User: The target is a cysteine-rich CPCC domain-containing protein, possibly just one domain of it, and the binder is an antibody Fv. Where does the antibody sit?

Target sequence: MNDETICPLCGQHHFEENDDFEECPVCGWVNDGVQRADPDYRGGYNRISLNEAKKKFAAGKKVFD

Starting antibody: VH: QVQLVQSGAEVKKPGSSVKVSCKASGGTFRSLILSWVRQAPGQGLEWMGWIEISDGETNYAQKFQGRVIITADESSNTAYMELNSLKSEDTAVYYCAKLVPFYDAYTDIPVGMLLNIWGQGTMVTVSS VL: DIVLTQTPLSLPVSLGDQASISCRSSQSVVDSNGDNELHWYLQKPGQSPKLLIYKASYRASGVPDRFSGSGSGTDFTLKISRVEAEDLGVYFCSQGLYDSPLTFGAGTKLELK

Predicted complex (target, then binder):
Amino acid sequence: MNDETICPLCGQHHFEENDDFEECPVCGWVNDGVQRADPDYRGGYNRISLNEAKKKFAAGKKVFD
Amino acid sequence: QVQLVQSGAEVKKPGSSVKVSCKASGGTFRSLILSWVRQAPGQGLEWMGWIEISDGETNYAQKFQGRVIITADESSNTAYMELNSLKSEDTAVYYCAKLVPFYDAYTDIPVGMLLNIWGQGTMVTVSS
Amino acid sequence: DIVLTQTPLSLPVSLGDQASISCRSSQSVVDSNGDNELHWYLQKPGQSPKLLIYKASYRASGVPDRFSGSGSGTDFTLKISRVEAEDLGVYFCSQGLYDSPLTFGAGTKLELK
């Protein structure tokens, strides 16, 4: 299940308590609570939704330009 | 987590200038947008301007246009706010804060913002 | 500039009370995504402001669930279900439409009776 402290894109970074809008140092995903709660949500800090980012990430594509 | 540490308190005479520093750590400095907000004693919050570090672009509140200069030094991860021609009414605590933008889902244009991380504040007292 | 009017300006409470703070905007703060760019900050005595609620209703990380935000367009409310001593301070609403100057309400001081 999704741990709210783990980067939801790469799974390789633990965000500390109160790390709202902090960038994952591994993959570049920014910890936006709205996009975490609604993975199809566009228009947060990250310009694409979490699900869009996951699709690119799984395909080995560059997620962020 | 990004942390913002500001320079110490200052006492200034009317007509002089003050330059407050804001050192960022725990993140990528170039990716930050840093805003400056002040609070006169016992008063509310007043936005002054912001700087986008990546390109040095600034946006100043109309009230401060011509008196405020916001700059950044990437080599020291430090932003500065300089306020010129000080008056007693400029006595306030000056804060730097990280500006978080939100984007239009279709056009990728910024449409919203908030201030999520604030420095500890710098008291500037202007008195003769 | 978008003017935010907070009521009340002073809110005396006893610990355990419910508290409700209103913020009214002079014009809509809805962005092109349909989101309310209305945010709440708490400034405890002697401290800098801290983000409490963003986009009207989302709690910042670490904010207890006794805090809730609601409203849309021009009328917004912050509620505290059971006030605790750590909640005392000044609450500011702020609007953050990107193409407008950032503005803040005048603040609501939550203080003990």
């Amino acid at each position: 299940m999704n741990d709210e402290t783990i980067c939801p894109l790469c799974g390789q970074h633990h965000f500390e308590e109160n790390d709202d809008f902090e960038e994952c140092p591994v993959c570049g995903w920014v910890n936006d609570g709205v996009q975490r709660a609604d993975p199809d949500y566009r228009g947060g800090y990250n310009r694409i939704s979490l699900n869009e980012a996951k699709k690119k990430f799984a395909a080995g594509k560059k997620v962020f330009d | 987590q990004v942390q913002l540490v500001q320079s110490g308190a200052e006492v200034k005479k009317p007509g002089s200038s003050v330059k407050v520093s804001c050192k960022a750590s725990g993140g990528t400095f170039r990716s930050l947008i840093l805003s400056w907000v002040r609070q006169a004693p016992g008063q509310g919050l007043e936005w002054m301007g912001w700087i986008e570090i990546s390109d040095g672009e600034t946006n100043y509140a109309q009230k401060f246009q011509g008196r405020v200069i916001i700059t950044a030094d990437e080599s020291s991860n430090t932003a500065y706010m300089e306020l010129n021609s000080l008056k007693s009414e400029d006595t306030a605590v000056y804060y730097c804060a990280k500006l978080v933008p939100f984007y239009d889902a279709y056009t990728d244009i910024p449409v919203g913002m908030l201030l999520n991380i604030w420095g500890q504040g710098t008291m500037v007292t202007v008195s003769s | 500039d978008i003017v935010l009017t907070q009521t009340p300006l002073s809110l005396p409470v006893s610990l355990g009370d419910q508290a409700s703070i209103s913020c009214r905007s002079s014009q809509s703060v809805v962005d092109s995504n349909g989101d309310n760019e209305l945010h709440w900050y708490l400034q405890k005595p002697g401290q800098s402001p801290k983000l409490l609620i963003y986009k009207a209703s989302y709690r910042a990380s670490g904010v207890p669930d006794r805090f809730s935000g609601s409203g849309s367009g021009t009328d917004f409310t912050l509620k505290i279900s059971r006030v605790e001593a750590e909640d005392l301070g000044v609450y500011f609403c702020s609007q953050g439409l990107y193409d407008s100057p950032l503005t803040f309400g005048a603040g609501t001081k939550l203080e003990l009776k």

Expert: The site is mostly loop. One stretch runs from E17 to D20 and leads into F21 and E22 on a strand. Another holds Y41, R42, G43, G44 and Y45, with R47 close by. D32 and the helical G33 and V34 complete the surface.

Antibody residues carry HC or LC for the heavy or light chain, and unprefixed residues are the target's. Numbering is sequential along each chain. All structures and effects on binding here are computed, not measured. Each mutant is compared with the baseline, the best design up to that point.

User: What does HC P101Y do?

Expert: The mutant scores about level with the baseline, which stays. The proline, in CDR-H3, rests against Y45, while the larger tyrosine only grazes it. Hydrogen bonds appear from HC N116 to E22 and from LC K50 to N18, perhaps offsetting the looser packing.

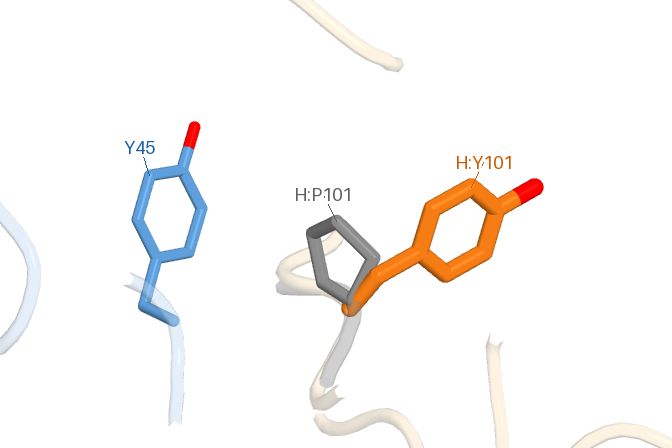
HC P101Y beside target Y45, with the old side chain gray, the new one orange and target residues blue, as in all the close-ups. Each close-up shows one of several predicted models, with close polar atoms joined by dashes; only those that persist from model to model count as bonds in the text.

User: And LC Y58H, in CDR-L2?

Expert: There is no real change in score, so the tyrosine stays. Either ring lies against V34, suggesting that a smaller, more polar one can cover this valine adequately. HC Y103 and LC N33 lose their hydrogen bonds to the G43 backbone at no apparent cost.

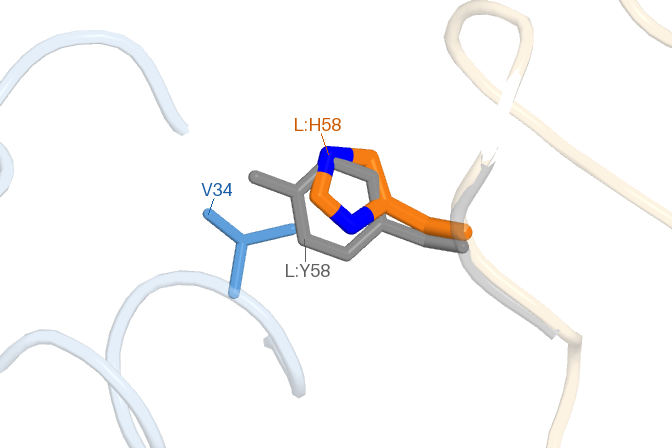
LC Y58H with target V34.

User: HC V100I adds a carbon in CDR-H3. How does it fare?

Expert: It roughly ties with the baseline and is not kept. Isoleucine sits against F21 and Y45 just as valine does, so either branched hydrophobic side chain seems to suit these aromatic rings. The same bonds to G43 drop out again.

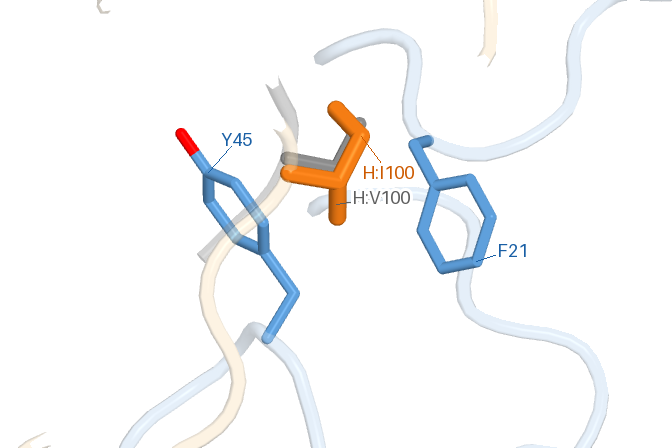
HC V100I with target F21 and Y45.

User: What about HC L114V together with HC N116S?

Expert: The pair scores much like the baseline, and neither edit is retained. In CDR-H3, the leucine packs against F21 and the asparagine hydrogen-bonds to the D20 backbone. Both shorter replacements merely brush F21, while HC Y103 gains contact with Y45. The original contacts look dispensable here, though that gain could mask a cost.

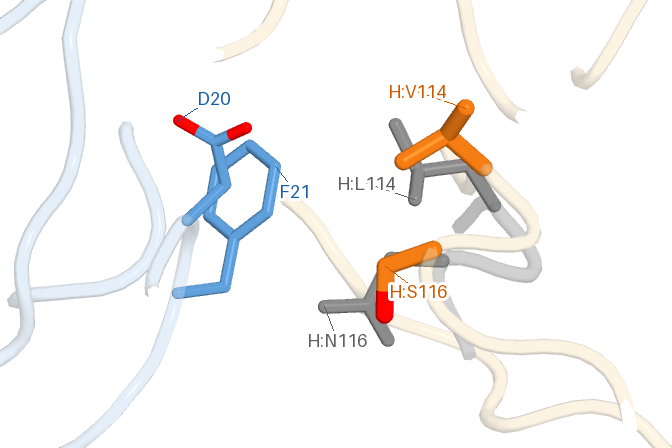
HC L114V and HC N116S with target D20 and F21.

User: What happens with HC F102V, in the same loop?

Expert: The score hardly moves, and the baseline stands. Phenylalanine contacts F21 and G44, whereas valine contacts G44 and Y45. HC L114 takes over from HC P101 against Y45, HC Q1 reaches D19, HC N116 bonds to E22, and the G43 bonds go. This rearrangement may make up for the missing ring.

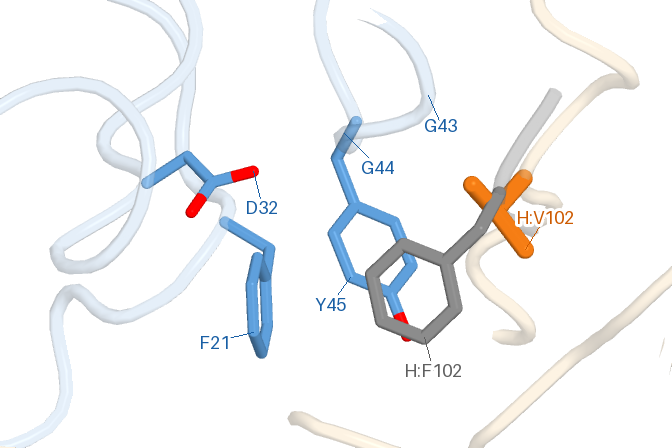
HC F102V with target F21, D32, G43, G44 and Y45.

User: How about LC L102I, in CDR-L3?

Expert: It comes out even with the baseline and is set aside. Neither leucine nor isoleucine makes lasting contact with the target, so reshaping this side chain probably has little to act on.

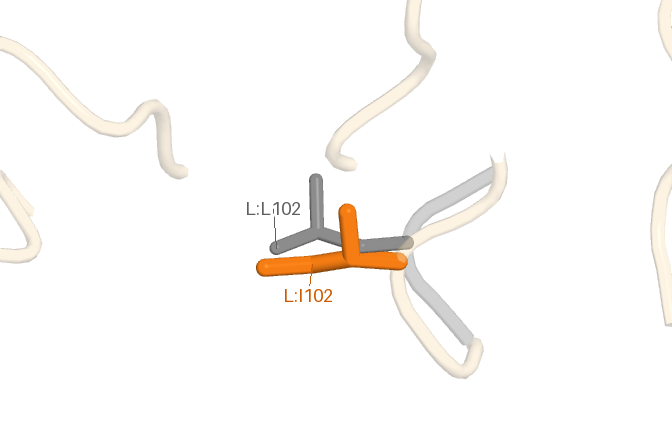
LC L102I, with no target residue near enough to be drawn.

User: What does HC A105S do in CDR-H3?

Expert: This mutant scores neither above nor below the baseline to any real degree, so it is dropped. Alanine packs against R42 and hydrogen-bonds to it through the main chain. Serine keeps the bond but loses the packing, and its hydroxyl finds no target partner. HC Y103 meanwhile gives up its G43 bond and gains contact with Y45.

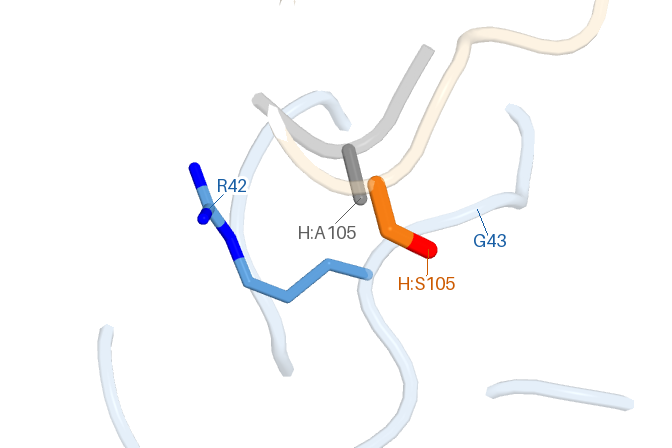
HC A105S with target R42 and G43.

User: And removing a hydroxyl with HC Y103F?

Expert: The two score about the same, and tyrosine remains. This CDR-H3 residue pairs its backbone with those of G43 and G44, and both packs against and hydrogen-bonds to R47. Phenylalanine keeps the G44 pairing and the R47 packing but loses the other bonds. The ring and main chain therefore seem to matter more than the hydroxyl.

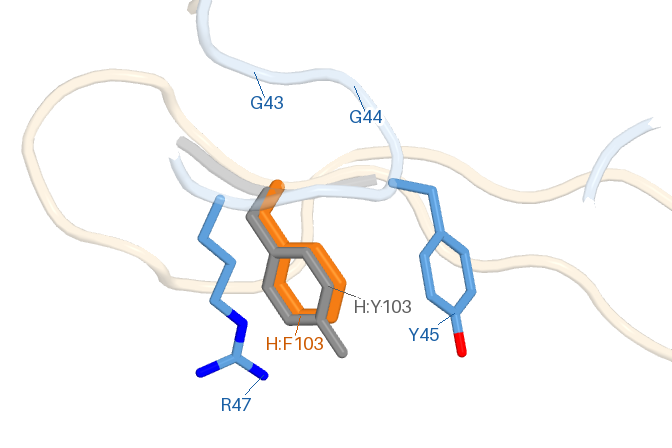
HC Y103F with target G43, G44, Y45 and R47.

User: What about HC A105G?

Expert: It scores above the baseline and replaces it. Glycine gives up alanine's packing on R42 but preserves the main-chain bond. HC Y106 now lies against R42 and HC Y103 against Y45, the LC N33 backbone bonds to Y41, and the bonds to G43 disappear. Serine also lost that packing without any benefit, so glycine's flexibility or lack of bulk may be what lets the loop settle better.

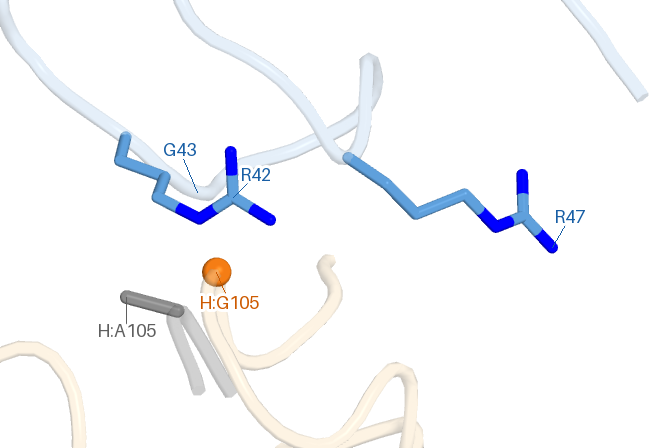
HC A105G with target R42, G43 and R47.

User: How does LC K55H, in CDR-L2, compare?

Expert: It is on a par with the new baseline and is not adopted. Lysine only skims V34 and G44, and histidine only V34, so there seems little to gain or lose. Elsewhere, HC N116 bonds to E22, and LC N33 switches from its backbone to its side chain in bonding to Y41.

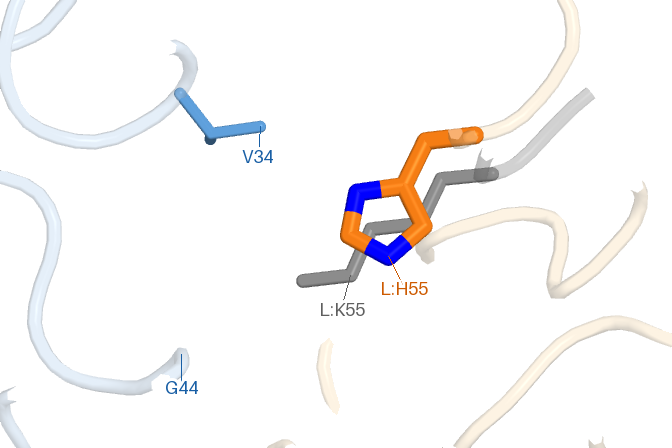
LC K55H with target V34 and G44.

User: What comes of HC G105D with LC Y54M?

Expert: That mutant scores far below the baseline and is discarded. The model cannot place it reliably, so its contacts are unknown. In the baseline, the glycine's backbone bonds to R42 and the framework tyrosine packs against F21. Aspartate might crowd the loop despite having a charge complementary to arginine, or methionine might be a poor substitute for a flat ring. Either edit, or both, could be responsible.

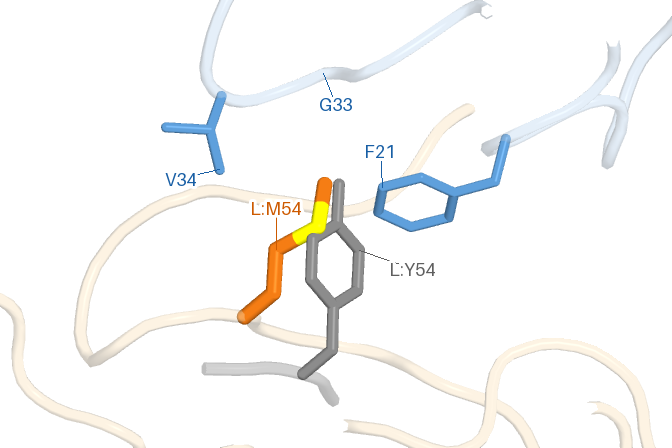
LC Y54M with target F21, G33 and V34.

User: And HC D108Q with LC N33T?

Expert: Together they score above the baseline, and both are carried forward. In CDR-H3, the aspartate forms a salt bridge with R47. Glutamine, longer and neutral, bonds to that residue's backbone instead while still packing against it. In CDR-L1, threonine loses the asparagine's bond to Y41 and has no stable target contact.

HC G105 now pairs backbone to backbone with R42, HC N116 replaces HC L114 against F21, and LC Y54 reaches V34. The salt bridge appears unnecessary, but the gain cannot be assigned to either edit alone.

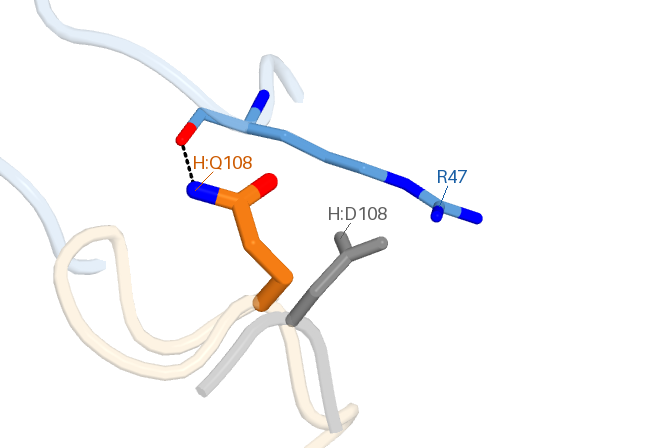
HC D108Q with target R47.

User: What does HC V100R do?

Expert: The score falls far below the baseline, so valine stays. No trustworthy bound arrangement emerges for the mutant. Valine sits against F21 and Y45, as isoleucine does earlier without penalty. A long, charged arginine probably cannot fit into this hydrophobic spot, where it would also have to shed water.

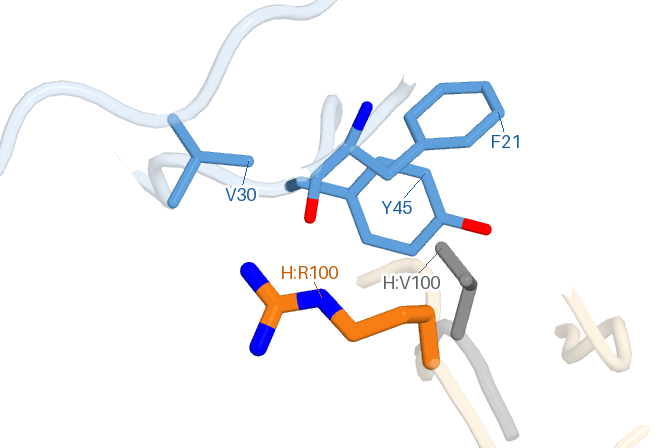
HC V100R with target F21, V30 and Y45.

User: What about LC D35F, in CDR-L1?

Expert: This one scores far above the baseline and takes its place. Aspartate touches Y41 and hydrogen-bonds to it. Phenylalanine gives up the bond but packs against both Y41 and V34. LC T33 now bonds to Y41 and packs against it, and HC L114 returns to F21, while LC K55 loses the bonds it has in the previous baseline to Y41 and the G43 backbone.

The likely reason is that V34 and the Y41 ring form a hydrophobic patch better covered by a ring than by a charge, with the neighboring threonine supplying the polar partner.

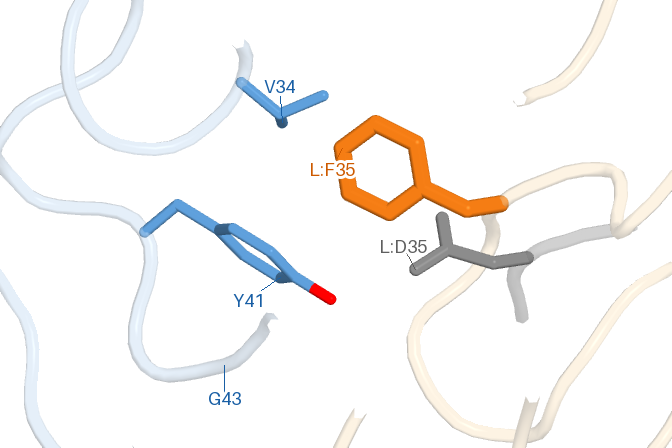
LC D35F with target V34, Y41 and G43.

User: How does HC K98G fare?

Expert: It lands far below the baseline and is rejected. The lysine, at the base of CDR-H3, forms a salt bridge with E22 and a hydrogen bond to the F21 backbone. Glycine has no side chain to do either, and the model finds no dependable placement for the mutant. The lysine probably anchors the antibody on this strand, though glycine could also loosen the loop itself.

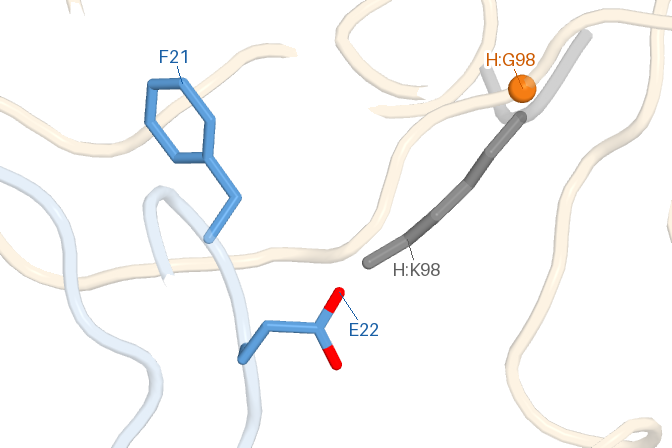
HC K98G, laid onto the earlier design's pose, with target F21 and E22.

User: And HC Y106N with LC S61G?

Expert: The combination scores above the baseline, so both edits are kept. In CDR-H3, tyrosine simply packs against R42. Asparagine also packs there and adds a hydrogen bond, as suits an amide beside an arginine. In CDR-L2, glycine loses serine's contact with E17 and its side-chain bond to D20, but retains the main-chain bond to D20. The new R42 bond and a more flexible light-chain loop are both plausible causes, and this mutant does not separate them.

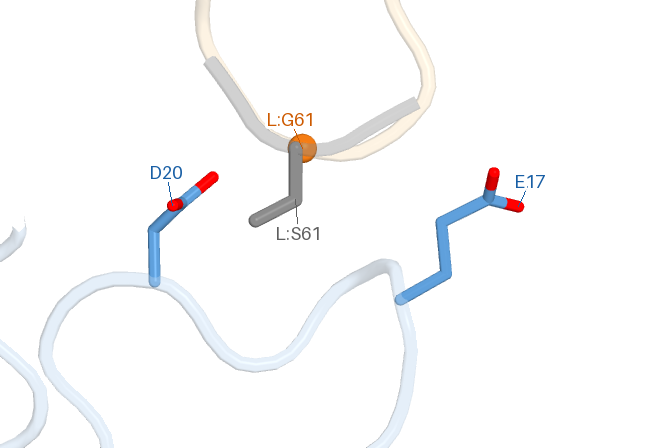
LC S61G with target E17 and D20.

User: What happens with HC F102V and HC G105S together?

Expert: They score far below the baseline, and neither is kept. Valine again trades F21 for Y45 while staying against G44. Serine preserves the backbone pairing with R42, adds a bond to that backbone, and packs against R42 and I48. These contacts do not explain the drop.

Each residue is tolerated in the starting antibody, but there serine replaces alanine, which itself scores below glycine. Losing the glycine may be costly, or the evolved interface may depend more on the phenylalanine.

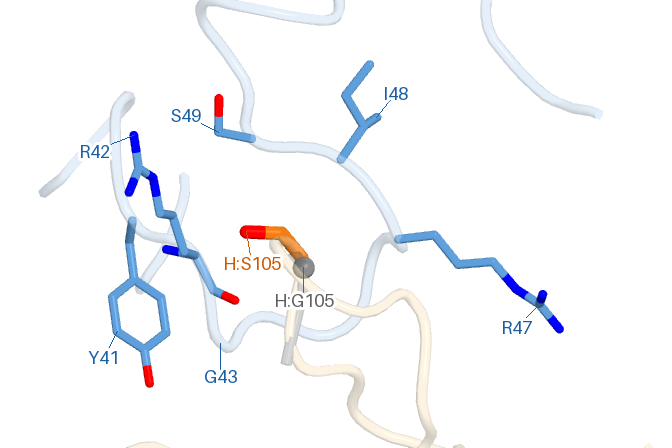
HC G105S with target Y41, R42, G43, R47, I48 and S49.

User: Which design is best overall?

Expert: The one carrying HC A105G, HC Y106N, HC D108Q, LC N33T, LC D35F and LC S61G. It scores far above the starting antibody, and its interface is predicted with confidence.

Final antibody: VH: QVQLVQSGAEVKKPGSSVKVSCKASGGTFRSLILSWVRQAPGQGLEWMGWIEISDGETNYAQKFQGRVIITADESSNTAYMELNSLKSEDTAVYYCAKLVPFYDGNTQIPVGMLLNIWGQGTMVTVSS VL: DIVLTQTPLSLPVSLGDQASISCRSSQSVVDSTGFNELHWYLQKPGQSPKLLIYKASYRAGGVPDRFSGSGSGTDFTLKISRVEAEDLGVYFCSQGLYDSPLTFGAGTKLELK

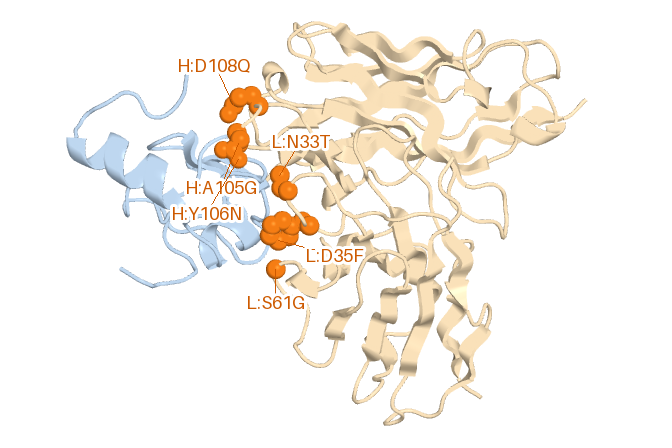
The whole final complex, with the target pale blue, the antibody pale orange and side chains that differ from the start as orange spheres.

User: So what does this target want from a binder?

Expert: The predictions favor a lysine at HC 98 to meet E22 and the F21 backbone, a branched hydrophobic residue at HC 100 against F21 and Y45, and an aromatic ring at LC 35 over V34 and Y41. Along the target's R42 to R47 loop, they favor main-chain hydrogen bonds, glycine at HC 105 and a ring at HC 103 against R47. Neutral amides at HC 106 and HC 108, threonine at LC 33 and glycine at LC 61 also fit, though each arrives as part of a pair.

The predictions argue against arginine at HC 100, against stripping the side chain from HC 98, and against returning to aspartate at LC 35. It also looks prudent to keep HC G105 and the rings of HC F102 and LC Y54 on F21, although the evidence against replacing them comes mainly from paired edits.